The target is YxeO, a probable ATP-binding protein of a bacterial amino-acid import system. Its binding site is built around beta strands, with helices and loops alongside. A 76-residue minibinder pairs its own strands with those of the target and rests its helices against them.

Target sequence: MVFQSWNLFHNLTALQNITEGLIYAQKRPRHDAVAVAERLLKQVGLLHKKDHYPNSLSGGQKQRIGIARALAINPAVLLLDEPTSALDPEKVGEVLTLIQDIAANGQTMIIVTHEMEFARQVASRVVFMENGEIVEQGPPEQIFGAALHTRTQAFLARLRFQA

Starting binder sequence: MAIPKTIKTKSGKRTNYAILVDENSAYESFFIAIVQKDSKEEIEDILQALRELREEYDFEVFDKLIKVFEELKKEF

Predicted starting complex, target first:
């Protein structure tokens, strides 16, 4: 059984949060699960935090541990809903770089985001939604560089002005 | 926020899906970036997974994603 995952288990370390599903749901030997988890912690840049509990981690560190936990089960699809929305601007780049590495390794992902540069760099298709409607869709070079719909153009202008 | 979830596909094989959801967000305008390297068959499996997740979790993001993938399915 998979535990509720938007919060890490506060009584488990970073390492244990990643190994929990491998050991108890998939019944893998502890040494194999630990090796997988340490590899993932290194990939997300947090191997040095493996024995820390979530209460001692920043929101960005907890997010990256959550991503590592999600990757541990070898998902066919990784769904990310605003993966950087709770982060200070200074920390957004670290998570975006991690997601780019995951994409480069061939992981299918579906990402709901306001981060134009990220979507431009990793997506094969971008869908712009407004008020529950699909406004426009296509390759990122179309959506971000040659948007056809005035609602898309207006939204992009707002994001660029705010940047 | 992440929801690691294992879902049985319609083929009967257990397929793992991992979901990070911001349950407190309500966005009216956004992008959905799709990083996809494979075929129409994946769209059907993704739709099945999204519908199962919607039954288990009351997150609006699943309704939005189902709508997107139903439209993508029409292109194939």
């Amino acid at each position: 059984m998979v535990f509720q995952s938007w919060n890490l288990f506060h009584n488990l370390t970073a390492l244990q949060n990643i190994t929990e599903g491998l050991i108890y749901a998939q019944k893998r030997p502890r040494h194999d699960a630990v090796a997988v988890a340490e590899r993932l912690l290194k990939q997300v840049g947090l191997l040095h935090k493996k024995d820390h509990y979530p209460n001692s981690l920043s929101g960005g560190q907890k997010q990256r541990i959550g991503i590592a936990r999600a990757l541990a089960i070898n998902p066919a699809v990784l769904l990310l809903d605003e993966p950087t929305s709770a982060l200070d601007p200074e920390k957004v780049g670290e998570v975006l770089t991690l997601i780019q590495d995951i994409a480069a390794n061939g992981q299918t992902m579906i990402i709901v985001t306001h981060e134009m540069e990220f979507a431009r760099q990793v997506a094969s298709r971008v869908v712009f939604m407004e008020n529950g409607e699909i406004v426009e869709q296509g390759p990122p070079e179309q959506i971000f560089g040659a948007a056809l719909h005035t609602r898309t153009q207006a939204f992009l202008a707002r994001l660029r002005f705010q940047a | 926020m992440a929801i690691p979830k294992t879902i049985k596909t319609k083929s009967g094989k257990r397929t793992n899906y991992a979901i990070l959801v911001d349950e407190n967000s309500a966005y009216e305008s956004f992008f959905i970036a799709i990083v996809q390297k494979d075929s129409k068959e994946e769209i059907e499996d993704i739709l099945q997974a999204l519908r199962e997740l919607r039954e288990e979790y009351d997150f609006e993001v699943f309704d939005k994603l189902i709508k997107v993938f139903e439209e993508l399915k029409k292109e194939f």

All structures and binding outcomes described here are computed, not measured. Each mutant carries one change to the working design, the best binder up to that point.

Owing to the change of Met1 to Val, the complex is predicted to be about as stable as before. At the tip of the binder's first strand, methionine rests against target Trp6, whereas the shorter valine only grazes target Gln4, Ser5 and Trp6. The closer contact seems to add little, and the working design is unchanged.

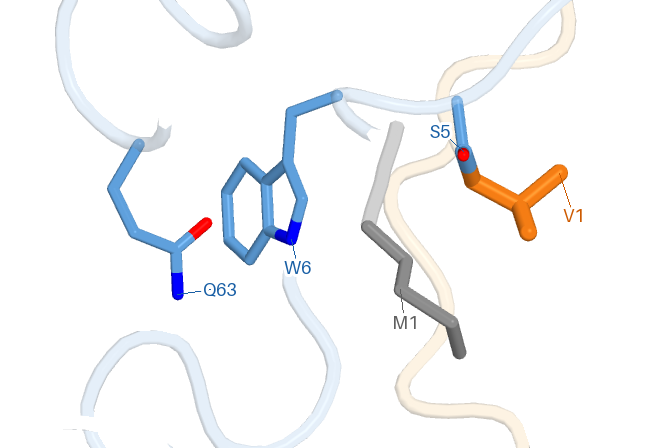
Binder Met1 to Val, with the old side chain in gray, the new one in orange, and target Ser5, Trp6 and Gln63 in blue. The close-ups each come from a single predicted structure, whose polar contacts are dashed; the description keeps to bonds found in a majority of the models.

In terms of predicted binding, Lys67 to Arg is neither a gain nor a loss. From the binder's second helix, either cationic side chain donates a hydrogen bond to the backbone of target Gly132. The two appear interchangeable in this role, and lysine stays.

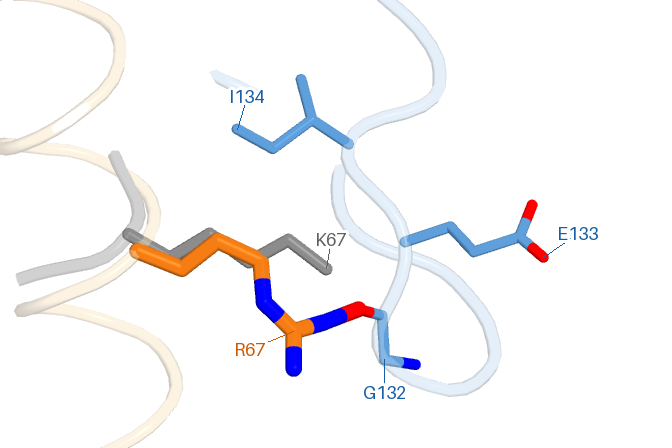
Binder Lys67 to Arg beside target Gly132, Glu133 and Ile134.

As a result of changing Phe69 to Ile, modelled affinity is essentially unaltered. Both side chains reach from the second helix to target Ile110, which suggests that this nonpolar contact does not need an aromatic ring. Phenylalanine is retained.

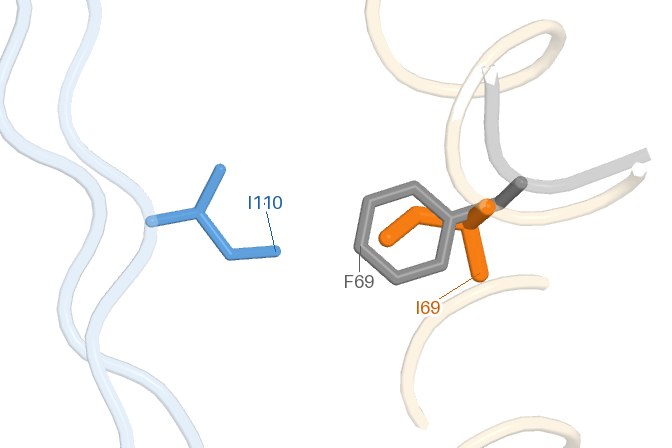
Binder Phe69 to Ile beside target Ile110.

For the Asp38 to Gln mutant, predicted affinity rises. Aspartate in this binder loop has no steady partner, while glutamine brushes target Thr108. Binder Gln36 also settles against Thr108, and binder Leu20 against target Trp6, although some contacts of the third strand lapse. Removing the charge may let the loop lie closer to the target. Gln38 enters the working design.

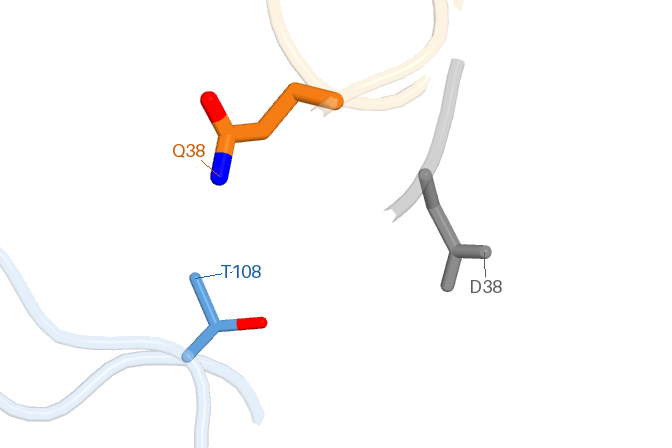
Binder Asp38 to Gln beside target Thr108.

With Ile34 to Gln, computed binding suffers. This third-strand position keeps its backbone hydrogen bonds to target Ser124 and Arg125 and still lies against Arg125, so its own contacts do not explain the decline. Elsewhere, binder Gln36 and Lys67 lose hydrogen bonds to the target. Beta-branched isoleucine may support the strand better, and it stays.

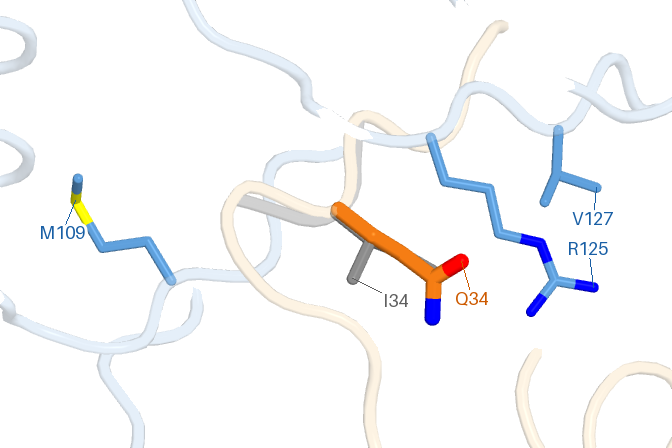
Binder Ile34 to Gln among target Met109, Arg125 and Val127.

After the change of Ala2 to Pro, the modelled complex holds about as well as before. In the working design this first-strand alanine has no persistent target contact, and proline only skims target Arg69. Little seems to depend on the position, and the change is not adopted.

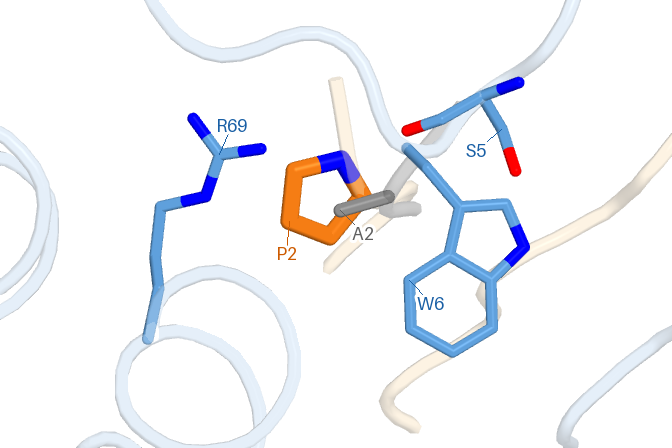
Binder Ala2 to Pro near target Ser5, Trp6 and Arg69.

In terms of predicted binding, Asn16 to Ile is a large improvement. Asparagine, in the binder's second strand, hydrogen-bonds to the backbone of target Ile73 and pairs its own backbone with target Ala76. Isoleucine instead lies against target Val77. Binder Thr15 now pairs with target Ala76 and Val77, and binder Tyr17 takes over from Ala18 against target Ala70.

The strand thus appears to slip by one residue. Because successive side chains point to opposite faces of a strand, such a slip gives them new surroundings, here apparently better matched to their nonpolar surfaces. Ile16 is carried forward.

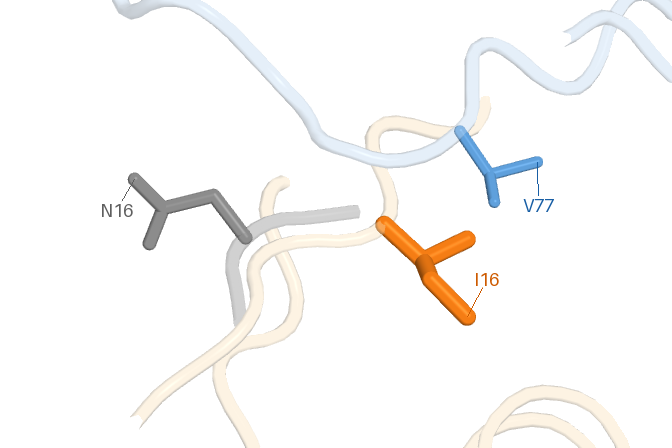
Binder Asn16 to Ile beside target Val77, with the old binder laid onto the new pose.

As a result of changing Tyr17 to Trp, much predicted affinity is lost. Tyrosine nestles among target Ala70, Ile73, Pro75 and Leu78 while its backbone pairs with target Val77 and Leu79. Tryptophan makes only glancing contacts, and the neighbouring binder Thr15 and Ile16 lose their hold too. The larger ring system probably cannot fit without displacing the strand. Tyrosine stays.

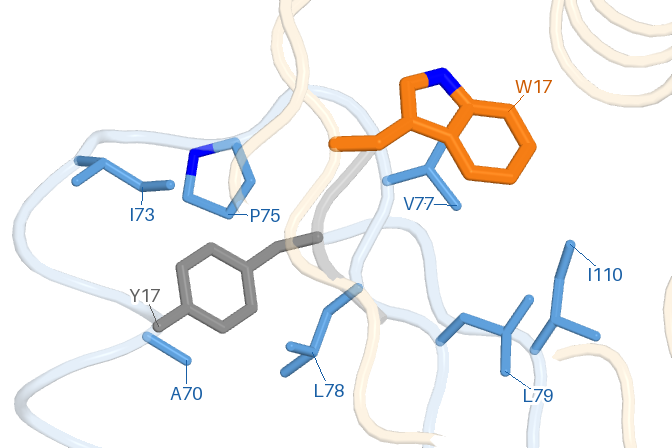
Binder Tyr17 to Trp among target Ala70, Ile73, Pro75, Val77, Leu78 and Leu79.

For the Ile34 to Trp mutant, computed affinity falls sharply. The backbone bonds to target Ser124 and Arg125 survive, and tryptophan even adds contact with target Ile110, so the contacts offer no clear cause. Since glutamine also does poorly here, the position may need isoleucine's compact, branched shape, which the working design keeps.

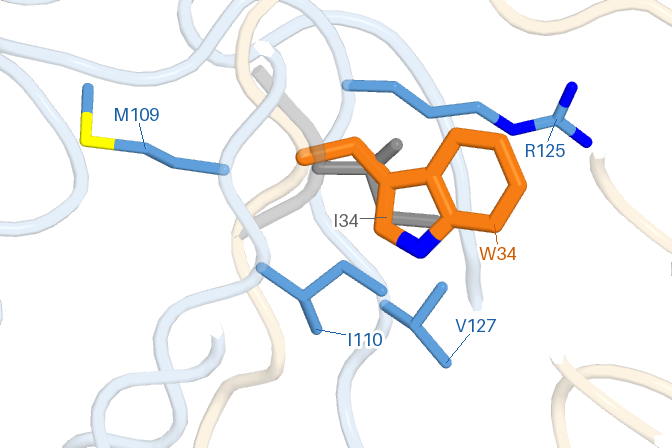
Binder Ile34 to Trp among target Met109, Ile110, Arg125 and Val127.

With Ile16 to Glu, predicted binding suffers greatly. The nonpolar contact with target Val77 disappears, and binder position 16 replaces Thr15 as the backbone partner of target Ala76. Binder Ala18 returns to target Ala70. The strand seems to revert to its earlier register, plausibly because a carboxylate is a poor neighbour for valine. Isoleucine is retained.

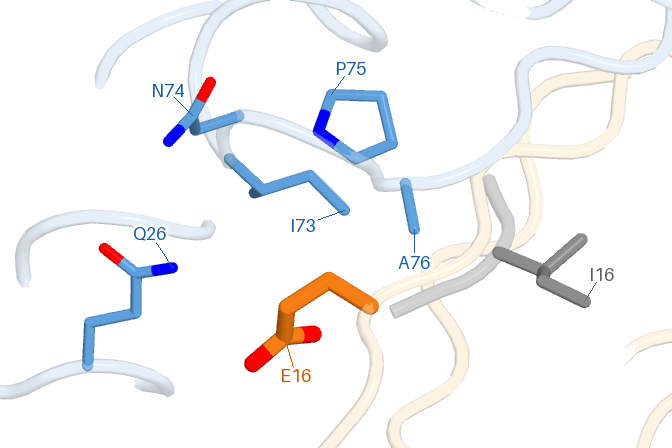
Binder Ile16 to Glu near target Ile73, Asn74, Pro75 and Ala76, with the old binder laid onto the new pose.

Owing to the change of Leu72 to Lys, the modelled complex weakens markedly. Leucine, in the second helix, leans on target Arg125, whose long side chain offers a hydrocarbon stem as well as a charged tip. Lysine replaces that contact with a nearby positive charge, making repulsion the likely cause. Leucine stays.

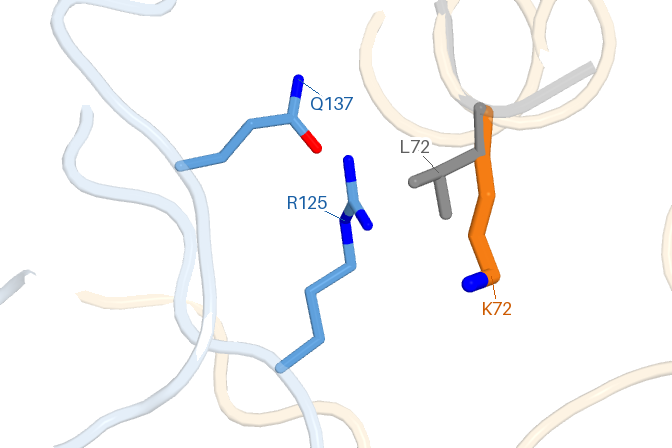
Binder Leu72 to Lys beside target Arg125 and Gln137.

In terms of predicted binding, Thr15 to Gly is a large step backward. Threonine sits against target Pro75 and pairs its backbone with target Ala76 and Val77, whereas glycine makes no lasting contact. Glycine could in principle form the same backbone bonds, but its flexibility probably lets this end of the second strand fray. The change is set aside.

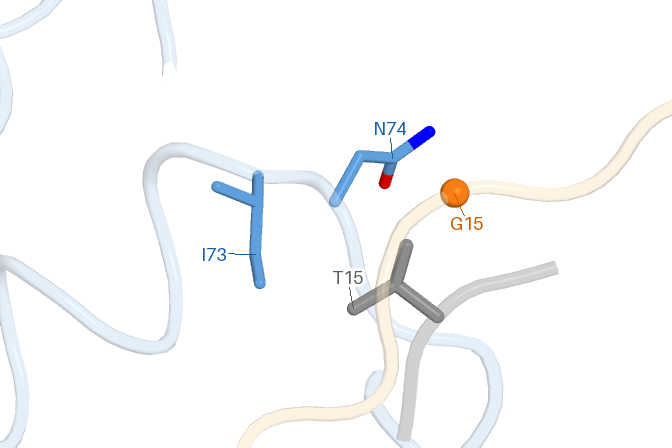
Binder Thr15 to Gly near target Ile73 and Asn74, with the old binder laid onto the new pose.

As a result of changing Tyr27 to Trp, computed affinity is neither gained nor lost. Either aromatic side chain rests on target His114. This binder loop apparently has room for the larger ring but draws no benefit from it, so tyrosine remains.

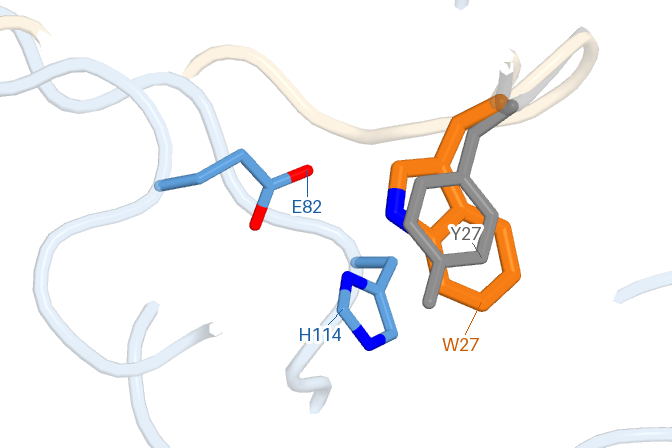
Binder Tyr27 to Trp beside target Glu82 and His114.

For the Phe31 to Ser mutant, predicted affinity falls. Phenylalanine projects from the third strand into a hydrophobic pocket that includes target Met116, Val126, Phe128, Phe144, Phe155 and Leu159. Serine preserves the backbone bond to target Thr113 but, of the pocket residues, reaches only Met116. A small polar group presumably leaves the space underfilled. Phenylalanine is kept.

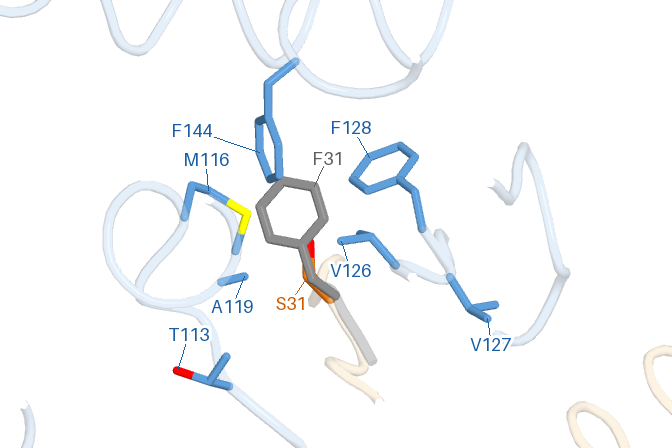
Binder Phe31 to Ser among target Thr113, Met116, Val126, Phe128 and Phe144.

With Lys64 to Tyr, modelled binding improves. Lysine in the second helix contacts target Met129, and tyrosine covers both Met129 and the nearby target Gly132. Binder Tyr27 also gains a hydrogen bond to target Asp81. A flat, neutral ring probably suits methionine and the exposed glycine backbone better than a flexible cation does. Tyr64 joins the working design.

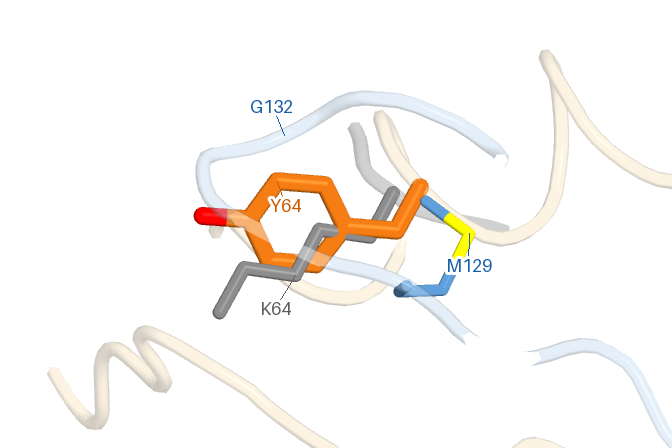
Binder Lys64 to Tyr beside target Met129 and Gly132.

Owing to the change of Ile16 to Asn, the complex is predicted to weaken. Asparagine recovers its hydrogen bonds to target Ile73 and Ala76, but gives up the contact with target Val77, and binder Thr15 loses its backbone pairing. As with glutamate, a polar residue here seems to favour the earlier register. Isoleucine stays.

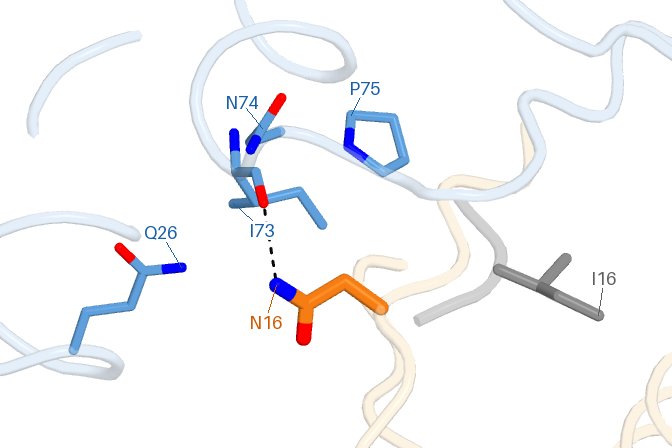
Binder Ile16 to Asn near target Gln26, Ile73, Asn74 and Pro75, with the old binder laid onto the new pose.

In terms of computed binding, Leu20 to Tyr is a step backward. Leucine, at the end of the second strand, only brushes target Leu79 and Asp81. Tyrosine reaches target Trp6, Gln63 and Leu80 and hydrogen-bonds to the Gln63 backbone. However, binder Ile19 parts from target Trp6, and binder Val21 from target Glu82. The new contacts may not repay this disturbance, and leucine is retained.

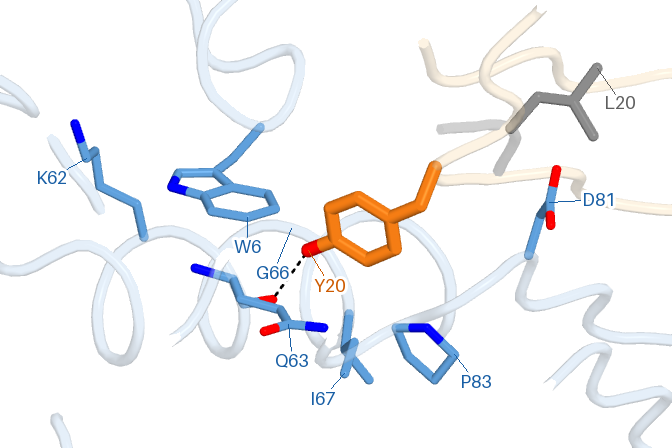
Binder Leu20 to Tyr among target Trp6, Gln63, Gly66 and Asp81.

As a result of changing Phe31 to Ile, predicted affinity scarcely moves. Isoleucine keeps the backbone bond to target Thr113 and still meets target Met116, Val126, Phe128 and Phe144, though it no longer reaches target Phe155, Leu156 or Leu159. Set beside serine, this suggests that the pocket needs hydrophobic bulk but not necessarily a ring. Phenylalanine remains.

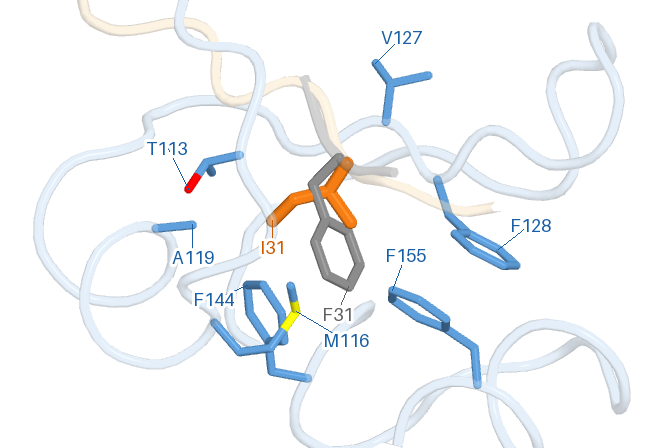
Binder Phe31 to Ile among target Thr113, Met116, Phe128, Phe144 and Phe155.

For the Gln36 to His mutant, modelled affinity stays level. In this binder loop, histidine preserves the hydrogen bond to the backbone of target Ala103 and the contact with target Gly106. It gives up target Gln107, Thr108 and Ser124, apparently at little net cost. The change is not adopted.

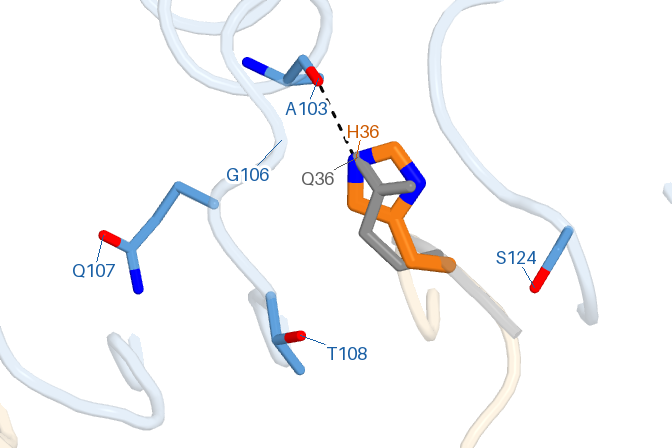
Binder Gln36 to His among target Ala103, Gly106, Gln107, Thr108 and Ser124.

The best design overall combines Asp38 to Gln, Asn16 to Ile and Lys64 to Tyr. It is predicted to bind far better than the starting binder, and its interface is modelled with confidence.

Final binder sequence: MAIPKTIKTKSGKRTIYAILVDENSAYESFFIAIVQKQSKEEIEDILQALRELREEYDFEVFDYLIKVFEELKKEF

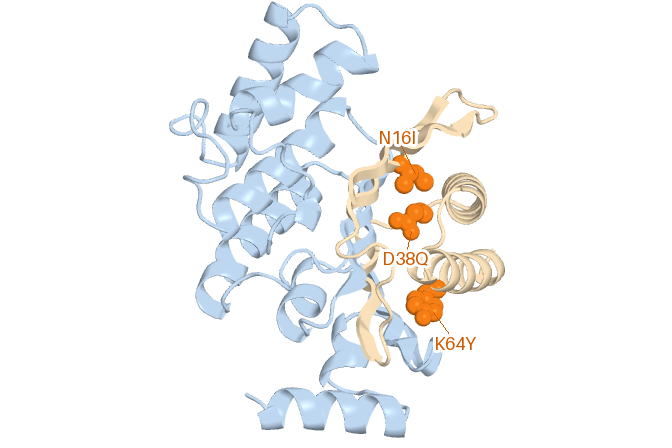
The whole final complex, with the target in pale blue, the binder in pale orange, and side chains that differ from the start as orange spheres.

For this target, the predictions favour a binder whose second and third strands pair with the target's backbone and present closely fitted side chains. In the second strand, that means strand-forming Thr15, hydrophobic Ile16 against target Val77, and Tyr17 among target Ala70, Ile73 and Pro75. In the third, it means a substantial hydrophobic residue, Phe or Ile, at position 31 and compact, branched Ile at 34. Around these strands, the models prefer binder Tyr64 over target Met129, uncharged binder Leu72 beside target Arg125, and neutral Gln at binder position 38.

The substitutions tried at binder positions 1, 2, 27, 36, 67 and 69 make little predicted difference. The models argue against glycine at 15, polar or acidic residues at 16, tryptophan at 17 or 34, tyrosine at 20, serine at 31, glutamine at 34, and a positive charge at 72.